# Shaping a minibinder for a Streptomyces protein

The target is a putative restriction endonuclease domain-containing protein from Streptomyces.

Target sequence: MIPAPGAKHQRASSRLWHVLDAAAEAAGAPVEVLKTVNVVLPEGLFIPDIAVVDARTVDEDPVACEAEAVLLVVVVSSPASRRIDRLFKPPFYADGGIEHLWRLELEPVPALIVSQLENGRYMERTVAEEGRMTLIEKPFPVEADPAALVRRKR

Starting binder: DVADFLEKLIKTDDAEEFAERFYEKYPDFFFDNFIFKSFPGYSEAYFKKNFKEILIRFYKIFKRYINQ

Structure prediction before any mutation:
Amino acid sequence: MIPAPGAKHQRASSRLWHVLDAAAEAAGAPVEVLKTVNVVLPEGLFIPDIAVVDARTVDEDPVACEAEAVLLVVVVSSPASRRIDRLFKPPFYADGGIEHLWRLELEPVPALIVSQLENGRYMERTVAEEGRMTLIEKPFPVEADPAALVRRKR
Amino acid sequence: DVADFLEKLIKTDDAEEFAERFYEKYPDFFFDNFIFKSFPGYSEAYFKKNFKEILIRFYKIFKRYINQ
């Protein structure tokens, strides 16, 4: 049994949401950045930590977003969920045709793994490591430093 | 640990064996971790009645993914 995520997970997820929302706005991308949203995949309902969704779909106020409307899914991994998130969730998002999958690992060292669907499998394009801003160009330009996502306030 | 068990079990070529052994060992894992809790039509009762069919579909999705 994987325990429920705690406040550190919520903090990192909220900060990444803010980074993505601001980047989408700056790019003029016609999307909404949603937290803890239902996504309908062929095998059932999945609830990623963040989904970037076609804005027109959101205007319809759906209870769950169809996979075709989802550009990016983000999974924020606790230490307890990391292996399951890395190994056993990507096949379902890939089967749904979701082009971009990001995984944010929090511990022991924060890292943002950026992958893109290619021929039915997610290929890692970039790994953003703590300590510097990394430019991620797709689905729209996003600069992120994983250290900022997990940093404690003074 | 579930990840170790799953990595070993997925090597089988028998989807029914996968479904039966995974459910026998970890009957609540898939339901608890992959979403049936909040979507109408995918209740715990439904999953327990239909676990073989559901886990065979999971097996096929996973095998297709790792074989690409």

All structures and binding outcomes here are a model's predictions, and none has been measured in an experiment.

## Around target Arg83 and Phe92

The first design mutates the binder with p.Ala3Ile, p.Phe34Ile and p.Phe36Tyr. Ala3 rests against target Arg83, Phe34 against target Phe46 and Phe92, and Phe36 grazes target Glu43. The model finds binding about as likely as before, so the starting binder remains the working design. Ile3 additionally reaches target Ile84, but Ile34 and Tyr36 make no lasting contact, so gains and losses may cancel.

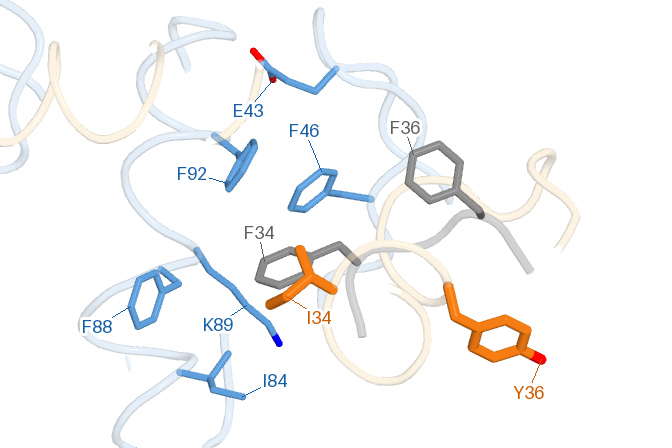
Mutations p.Phe34Ile and p.Phe36Tyr near target Glu43, Phe46 and Phe92, with old side chains gray, new ones orange and target residues blue. In every panel, a dashed line is a polar contact in that particular model; the text counts only contacts that most of the models share.

Next, p.Ala3Leu and p.Phe58Glu replace residues touching target Arg83 and Phe92, respectively. This design is far less likely to bind, by the model, which cannot place it reliably. Burying glutamate's charge against an aromatic ring is a plausible cause, though the leucine is not tested alone.

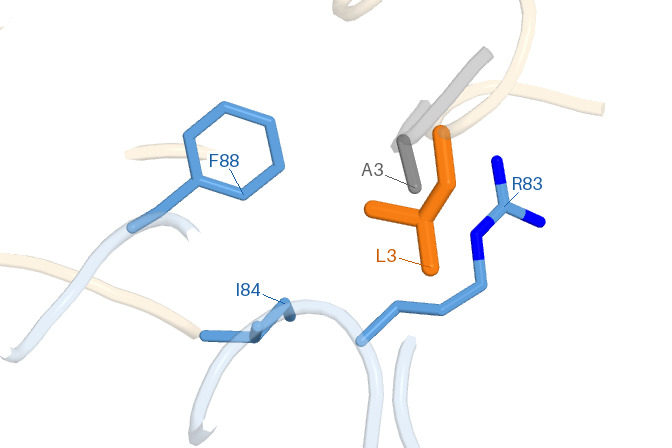
Mutation p.Ala3Leu with target Arg83, Ile84 and Phe88.

The pair p.Glu7Asp and p.Arg64Tyr alters two charged positions. Glu7 forms a salt bridge with target Arg83 and leans on target Leu87, while Arg64 pairs with target Asp95. Predicted binding becomes less likely. The shorter Asp7 keeps its salt bridge but misses Leu87, and the uncharged Tyr64 leaves Asp95 behind. Either loss could matter.

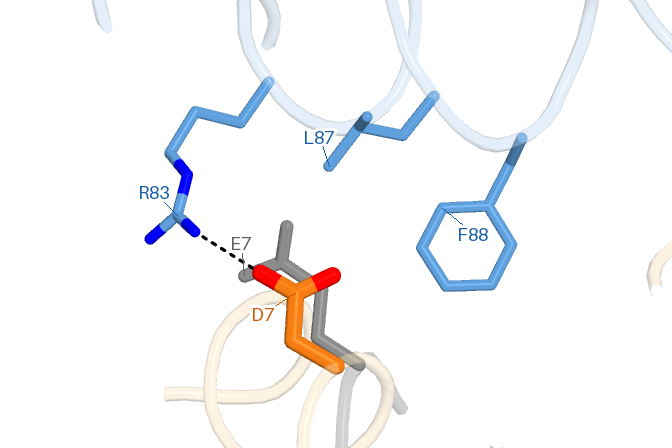
Mutation p.Glu7Asp with target Arg83, Leu87 and Phe88.

## The binder's tail and target Pro90 to Tyr122

Another design combines p.Tyr65Ser and p.Gln68Asn. Tyr65 lies across target Pro90, Pro91, Ala94 and Arg121 and hydrogen-bonds to the backbone of target Tyr122, while Gln68's backbone bonds to Arg121. The model rates this design less likely to bind and gives it no dependable placement. Serine is probably too small to replace a ring that covers so much surface.

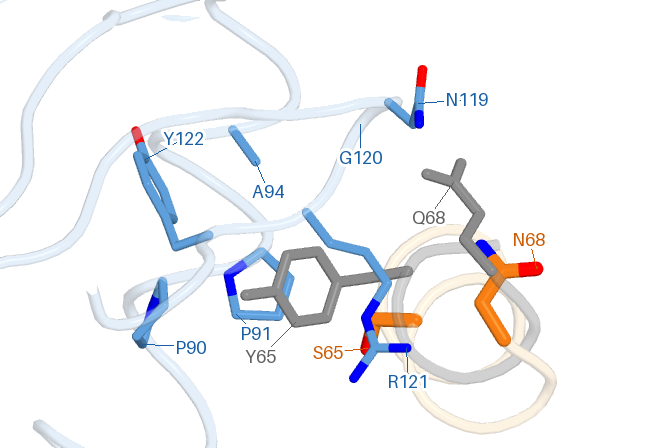
Mutations p.Tyr65Ser and p.Gln68Asn with target Pro90, Pro91, Arg121 and Tyr122.

## Along target Ile84, Leu87 and Phe88

Still on the starting binder, p.Ala3Ile now joins p.Asn33Gln and p.Ile35Tyr. Ala3 touches target Arg83, Asn33 skims target Ile2 and Lys89, and Ile35 brushes the target stretch from Leu45 to Ile47. The result is more likely to bind, by the model, and becomes the working design. Ile3 spans target Arg83, Ile84 and Leu87, Gln33 reaches target Phe88, and Tyr35 meets target Leu45 and Ile47. Larger side chains seem to close gaps, although Ile3 brought no net gain with its earlier companions.

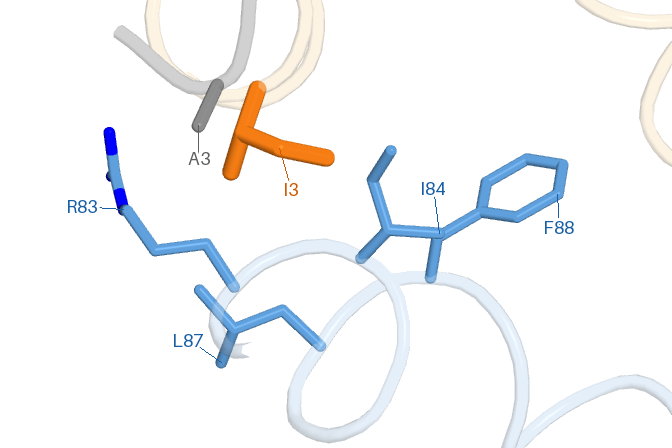
Mutation p.Ala3Ile with target Arg83, Ile84 and Leu87.

Onto this go p.Phe34Ile, p.Phe36Tyr, p.Glu44Lys and p.Ile54Pro. Here Phe34 contacts target Glu43, Gly44, Phe46 and Phe92, and Phe36 contacts target Gly44, while binder Glu44 and Ile54 have no regular target partner. The predicted chance of binding rises, and all four mutations carry forward. Ile34 keeps its predecessor's contacts except Glu43, which Tyr36 only grazes, and binder Phe58 gains target Phe88. Lys44 and Pro54 stay off the interface, so the contacts do not clearly explain the gain.

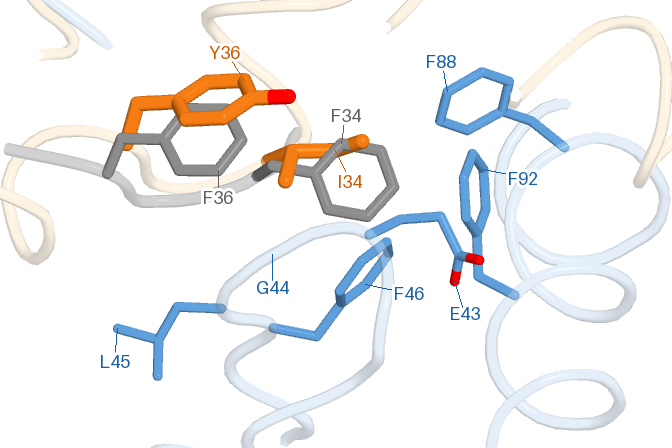
Mutations p.Phe34Ile and p.Phe36Tyr with target Gly44, Phe46 and Phe92.

With p.Ile3Asp and p.Tyr65Val, both ends of the binder change. Ile3 covers target Arg83, Ile84 and Leu87, and Tyr65 sits among target Pro90, Pro91, Ala94 and Gly120 to Tyr122. Binding is much less likely in the model, and no convincing arrangement emerges. Aspartate probably suits the hydrophobic patch poorly, and valine has neither tyrosine's ring nor its hydroxyl.

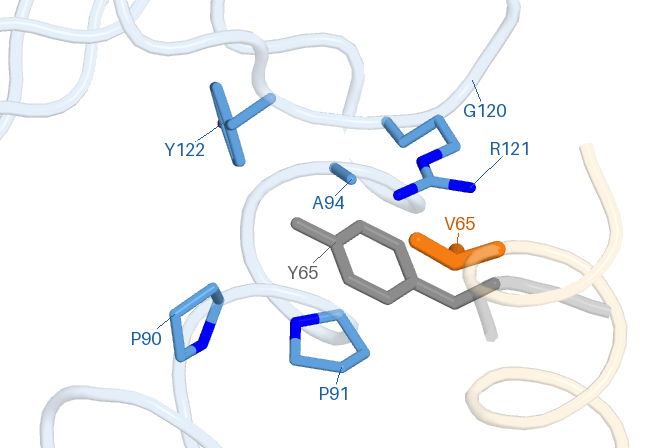
Mutation p.Tyr65Val with target Pro90, Pro91, Ala94 and Tyr122.

The following design pairs p.Ile3Asp with p.Glu7Tyr, changing that same isoleucine and a glutamate salt-bridged to target Arg83. It too is predicted to be far less likely to bind. Asp3 forms its own bridge to Arg83 but gives up target Ile84 and Leu87, Tyr7 finds no stable partner, and binder Asp4 loses its bridge. The new charge pair apparently cannot repay those losses.

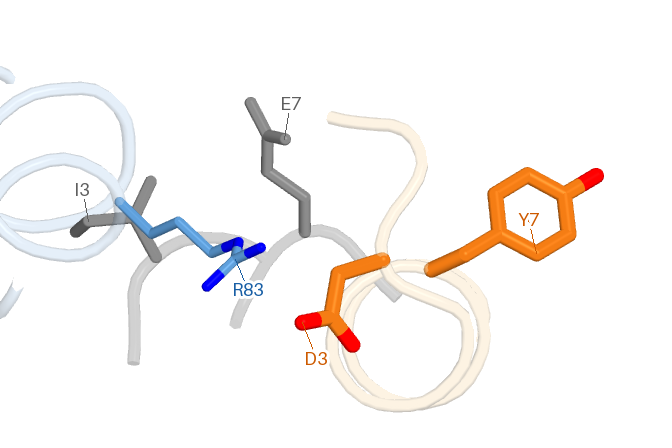
Mutations p.Ile3Asp and p.Glu7Tyr with target Arg83, the old binder overlaid on the new pose.

## Binder helix 3 and the target's aromatic patch

Mutations p.Phe30Tyr and p.Phe39Leu change a ring lying against target Phe88 and Phe92 and a loop residue that now has no consistent target contact. The model judges this design more likely to bind, making it the working design. Tyr30 retains only Phe92, and Leu39 stays clear. Elsewhere, binder Lys37 gains target Ile47 and binder Arg57 forms a salt bridge with target Glu43, so the benefit may be indirect.

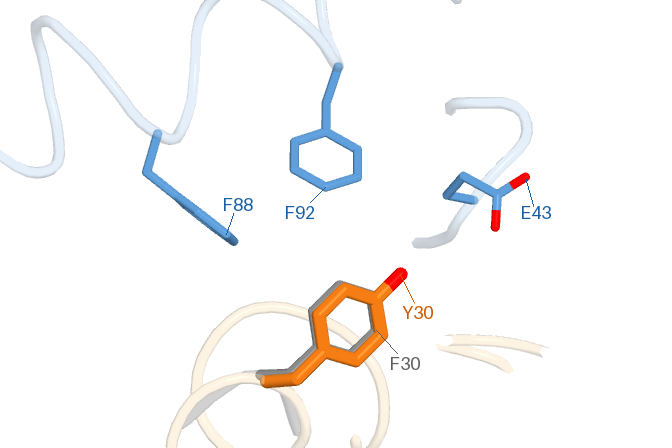
Mutation p.Phe30Tyr with target Glu43, Phe88 and Phe92.

Then come p.Asp13Lys, p.Tyr30Lys, p.Phe51Trp and p.Gln68Asn. Asp13 and Phe51 lie off the interface, Tyr30 touches target Phe92, and Gln68 holds target Arg121. The modelled likelihood of binding falls sharply. Lys13, Lys30 and Trp51 make no lasting contact, Asn68 hardly reaches Arg121, and binder Asp4 and Glu7 lose their bridges to target Arg83. Trading a ring for a charge beside Phe92 is one suspect among several.

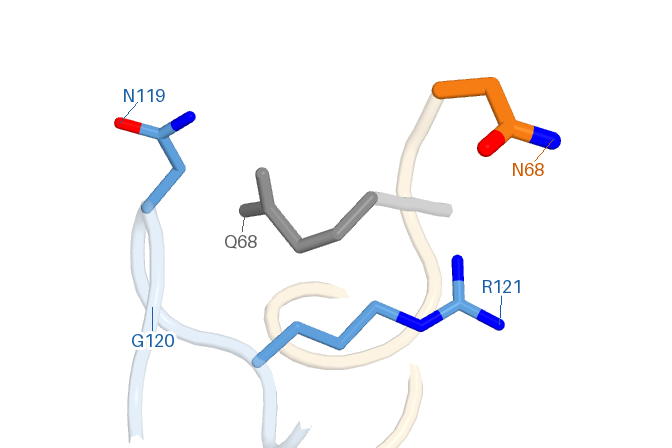
Mutation p.Gln68Asn with target Asn119, Gly120 and Arg121.

Four starting residues return with p.Ile3Ala, p.Tyr30Phe, p.Ile34Phe and p.Tyr36Phe. In the working design, Ile3 spans target Arg83, Ile84 and Leu87, Tyr30 meets target Phe92, Ile34 nestles among target Phe46, Phe88 and Phe92, and Tyr36 is free of the target. This combination is much less likely to bind, by the model. Ala3 misses Leu87, Phe30 only skims Phe92, and binder Phe29, Gln33 and Phe34 all miss Phe88. New contacts, including Phe36 with target Leu45, seem not to compensate.

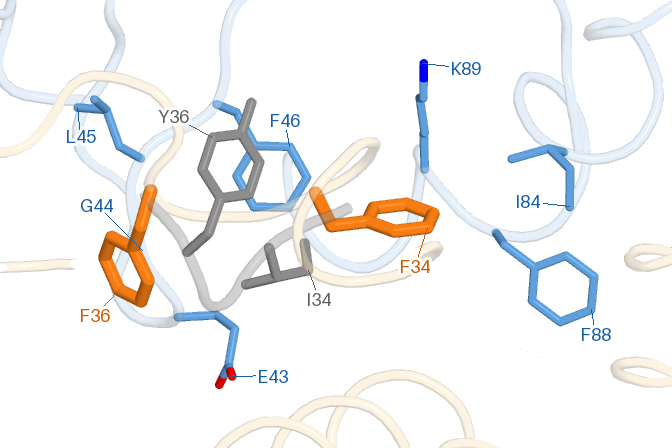
Mutations p.Ile34Phe and p.Tyr36Phe with target Leu45, Phe46, Phe88 and Lys89.

A related design uses p.Ile3Ala, p.Tyr30Phe, p.Gln33Asn and p.Ile34Phe, repeating three of those reversions and shortening the glutamine that touches target Phe88. Again the model makes binding far less likely. Ala3 keeps only target Arg83, Phe30 disengages, and Asn33 just brushes target Lys89. Phe34 still reaches target Phe46, Phe88 and Phe92, suggesting that contact there cannot offset thinner packing elsewhere.

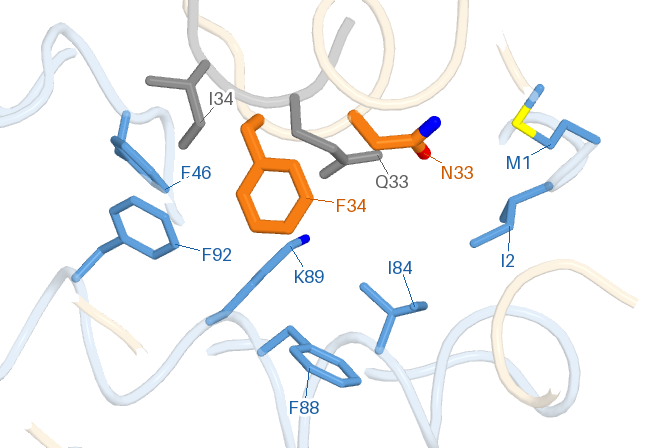
Mutations p.Ile34Phe and p.Gln33Asn with target Phe46, Phe88, Lys89 and Phe92.

## From target Glu43 across to Arg83

The next mutations are p.Leu6Ile, p.Tyr30Leu and p.Arg57Tyr. Leu6 grazes target Phe88, Tyr30 rests on target Phe92, and Arg57 forms a salt bridge with target Glu43. According to the model, the design is less likely to bind. Ile6 remains marginal, Leu30 shifts to Phe88, and Tyr57 touches Glu43 while hydrogen-bonding to target Asp95. The lost charge pair may contribute, as may binder Lys37 leaving target Leu45 and Ile47.

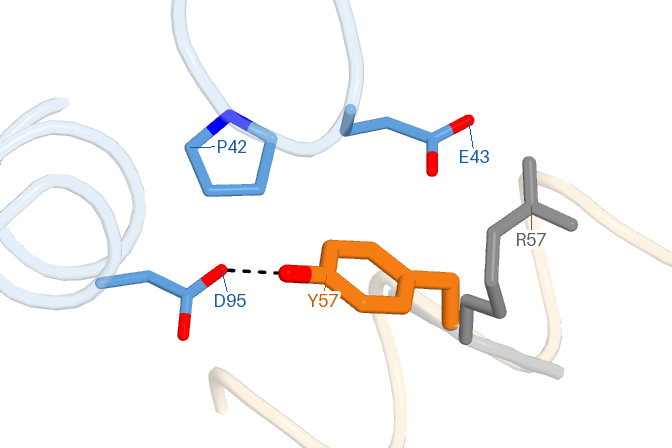
Mutation p.Arg57Tyr with target Pro42, Glu43 and Asp95.

Another design brings together p.Ile3Tyr, p.Asp32Met, p.Tyr36Thr and p.Lys37Val. Ile3 covers target Arg83, Ile84 and Leu87, Asp32 skims target Met1 and Ile2, Tyr36 has no regular partner, and Lys37 lies along target Leu45 and Ile47. Its predicted chance of binding drops steeply. Tyr3 keeps isoleucine's partners and Met32 settles on Met1, but Thr36 and Val37 hold nothing. Valine may lack the reach of lysine's long carbon chain, and the bulky Tyr3 may crowd binder Phe29, which loses Ile84.

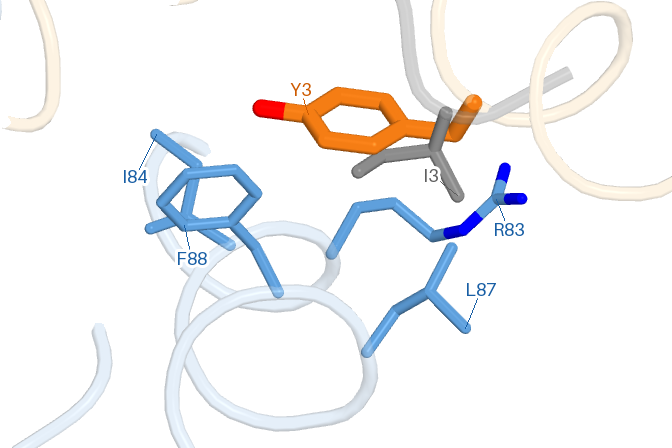
Mutation p.Ile3Tyr with target Arg83, Ile84 and Leu87.

Mutations p.Ile3Glu, p.Ile34Asn, p.Arg57Lys and p.Phe62Leu range across the interface. The original residues touch, respectively, the target's Ile84 patch, its aromatic cluster, its Glu43 and its Pro91. The model considers binding much less likely. Glu3 bridges to target Arg86 and keeps target Leu87, but binder Asp4 and Glu7 lose their bridges to target Arg83. Asn34 disengages, and Lys57 and Leu62 scarcely reach their partners. Shorter or more polar side chains probably leave too much surface uncovered.

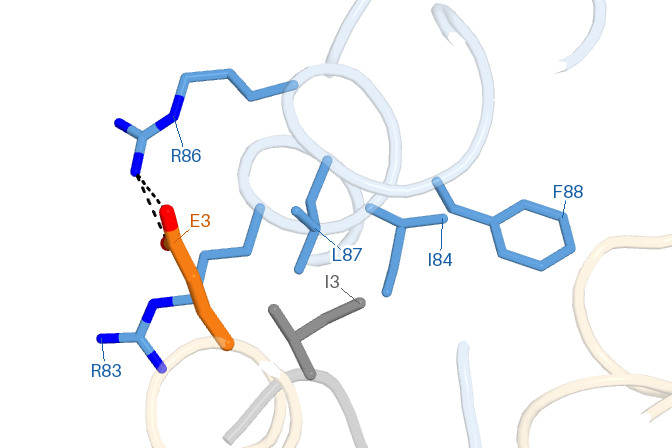
Mutation p.Ile3Glu with target Arg83, Arg86 and Leu87.

Binder helix 3 takes p.Asp32Asn, p.Gln33Asn, p.Ile34Phe and p.Ser38Pro. Gln33 and Ile34 share target Phe88, and Ile34 also meets target Phe46 and Phe92, while Asp32 and Ser38 only brush the target. This design comes out far less likely to bind, and the model cannot position it with confidence. Altered packing or proline's disruption of the helix could be responsible, but there are no reliable contacts to consult.

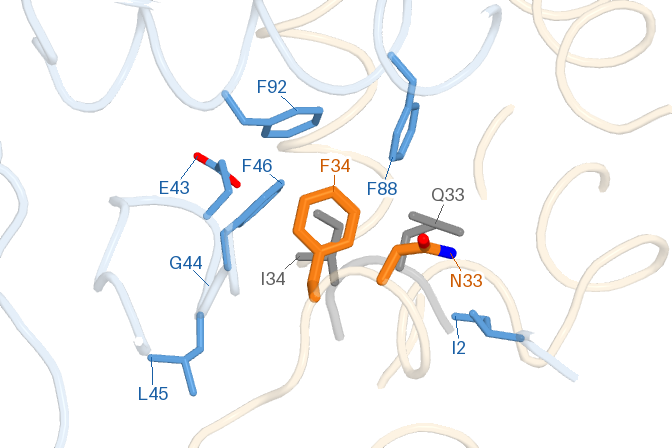
Mutations p.Ile34Phe and p.Gln33Asn with target Phe46, Phe88 and Phe92.

The pair p.Pro40Asp and p.Arg57Tyr changes a loop proline off the interface and the arginine paired with target Glu43. Binding becomes far less likely, by the model. Neither new residue holds the target, binder Ile3 loses target Leu87, and binder Ile34 loses target Phe88. Both designs containing Tyr57 fare poorly, which fits a useful salt bridge, though removing proline may also loosen the loop.

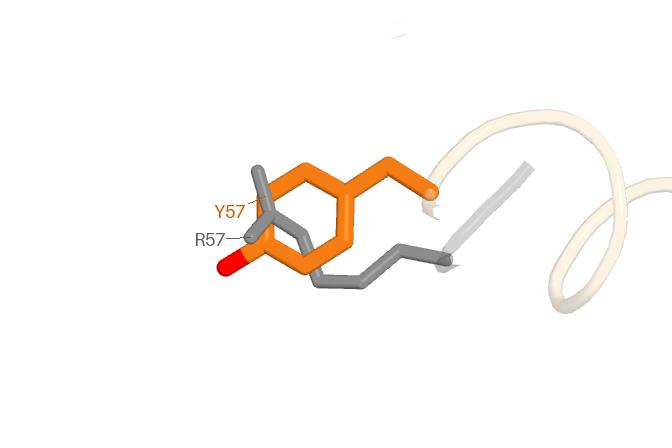
Mutation p.Arg57Tyr, with the old binder overlaid on the new pose.

## The whole interface

The best design carries p.Ala3Ile, p.Phe30Tyr, p.Asn33Gln, p.Phe34Ile, p.Ile35Tyr, p.Phe36Tyr, p.Phe39Leu, p.Glu44Lys and p.Ile54Pro. The model is confident of its interface and finds it far more likely to bind than the starting binder.

Final binder: DVIDFLEKLIKTDDAEEFAERFYEKYPDFYFDQIYYKSLPGYSKAYFKKNFKEPLIRFYKIFKRYINQ

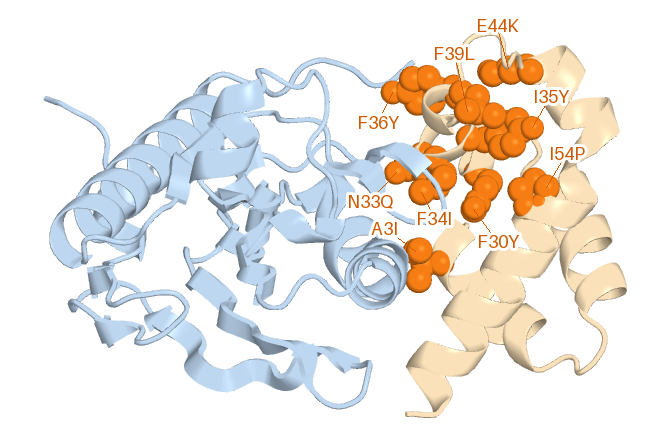
The final complex, with the target pale blue, the binder pale orange and side chains that differ from the start as orange spheres.

Because every design changes several residues, preferences for single positions are inferences. The predictions favor a largely hydrophobic center over target Phe46, Ile84, Phe88, Pro91 and Phe92. The binder supplies it with rings at Phe29, Tyr30, Phe58 and Phe62, branched side chains at Ile34 and Ile61, and the reach of Gln33. To the sides, they favor a medium-sized hydrophobic residue, binder Ile3, against target Ile84 and Leu87, and a long one, binder Lys37, along target Leu45 and Ile47. Binder Tyr65 offers a ring to target Pro90 and Pro91 and a hydrogen bond to the backbone of target Tyr122.

Complementary charges complete the predicted interface: binder Asp1, Asp4 and Glu7 around target Arg83, binder Arg57 opposite target Glu43, and binder Arg64 opposite target Asp95. The predictions disfavor designs that put charges at binder positions 3, 30 or 58, shrink Tyr65, replace either arginine with tyrosine, or swap Ile34 for phenylalanine or asparagine once the surrounding packing is in place.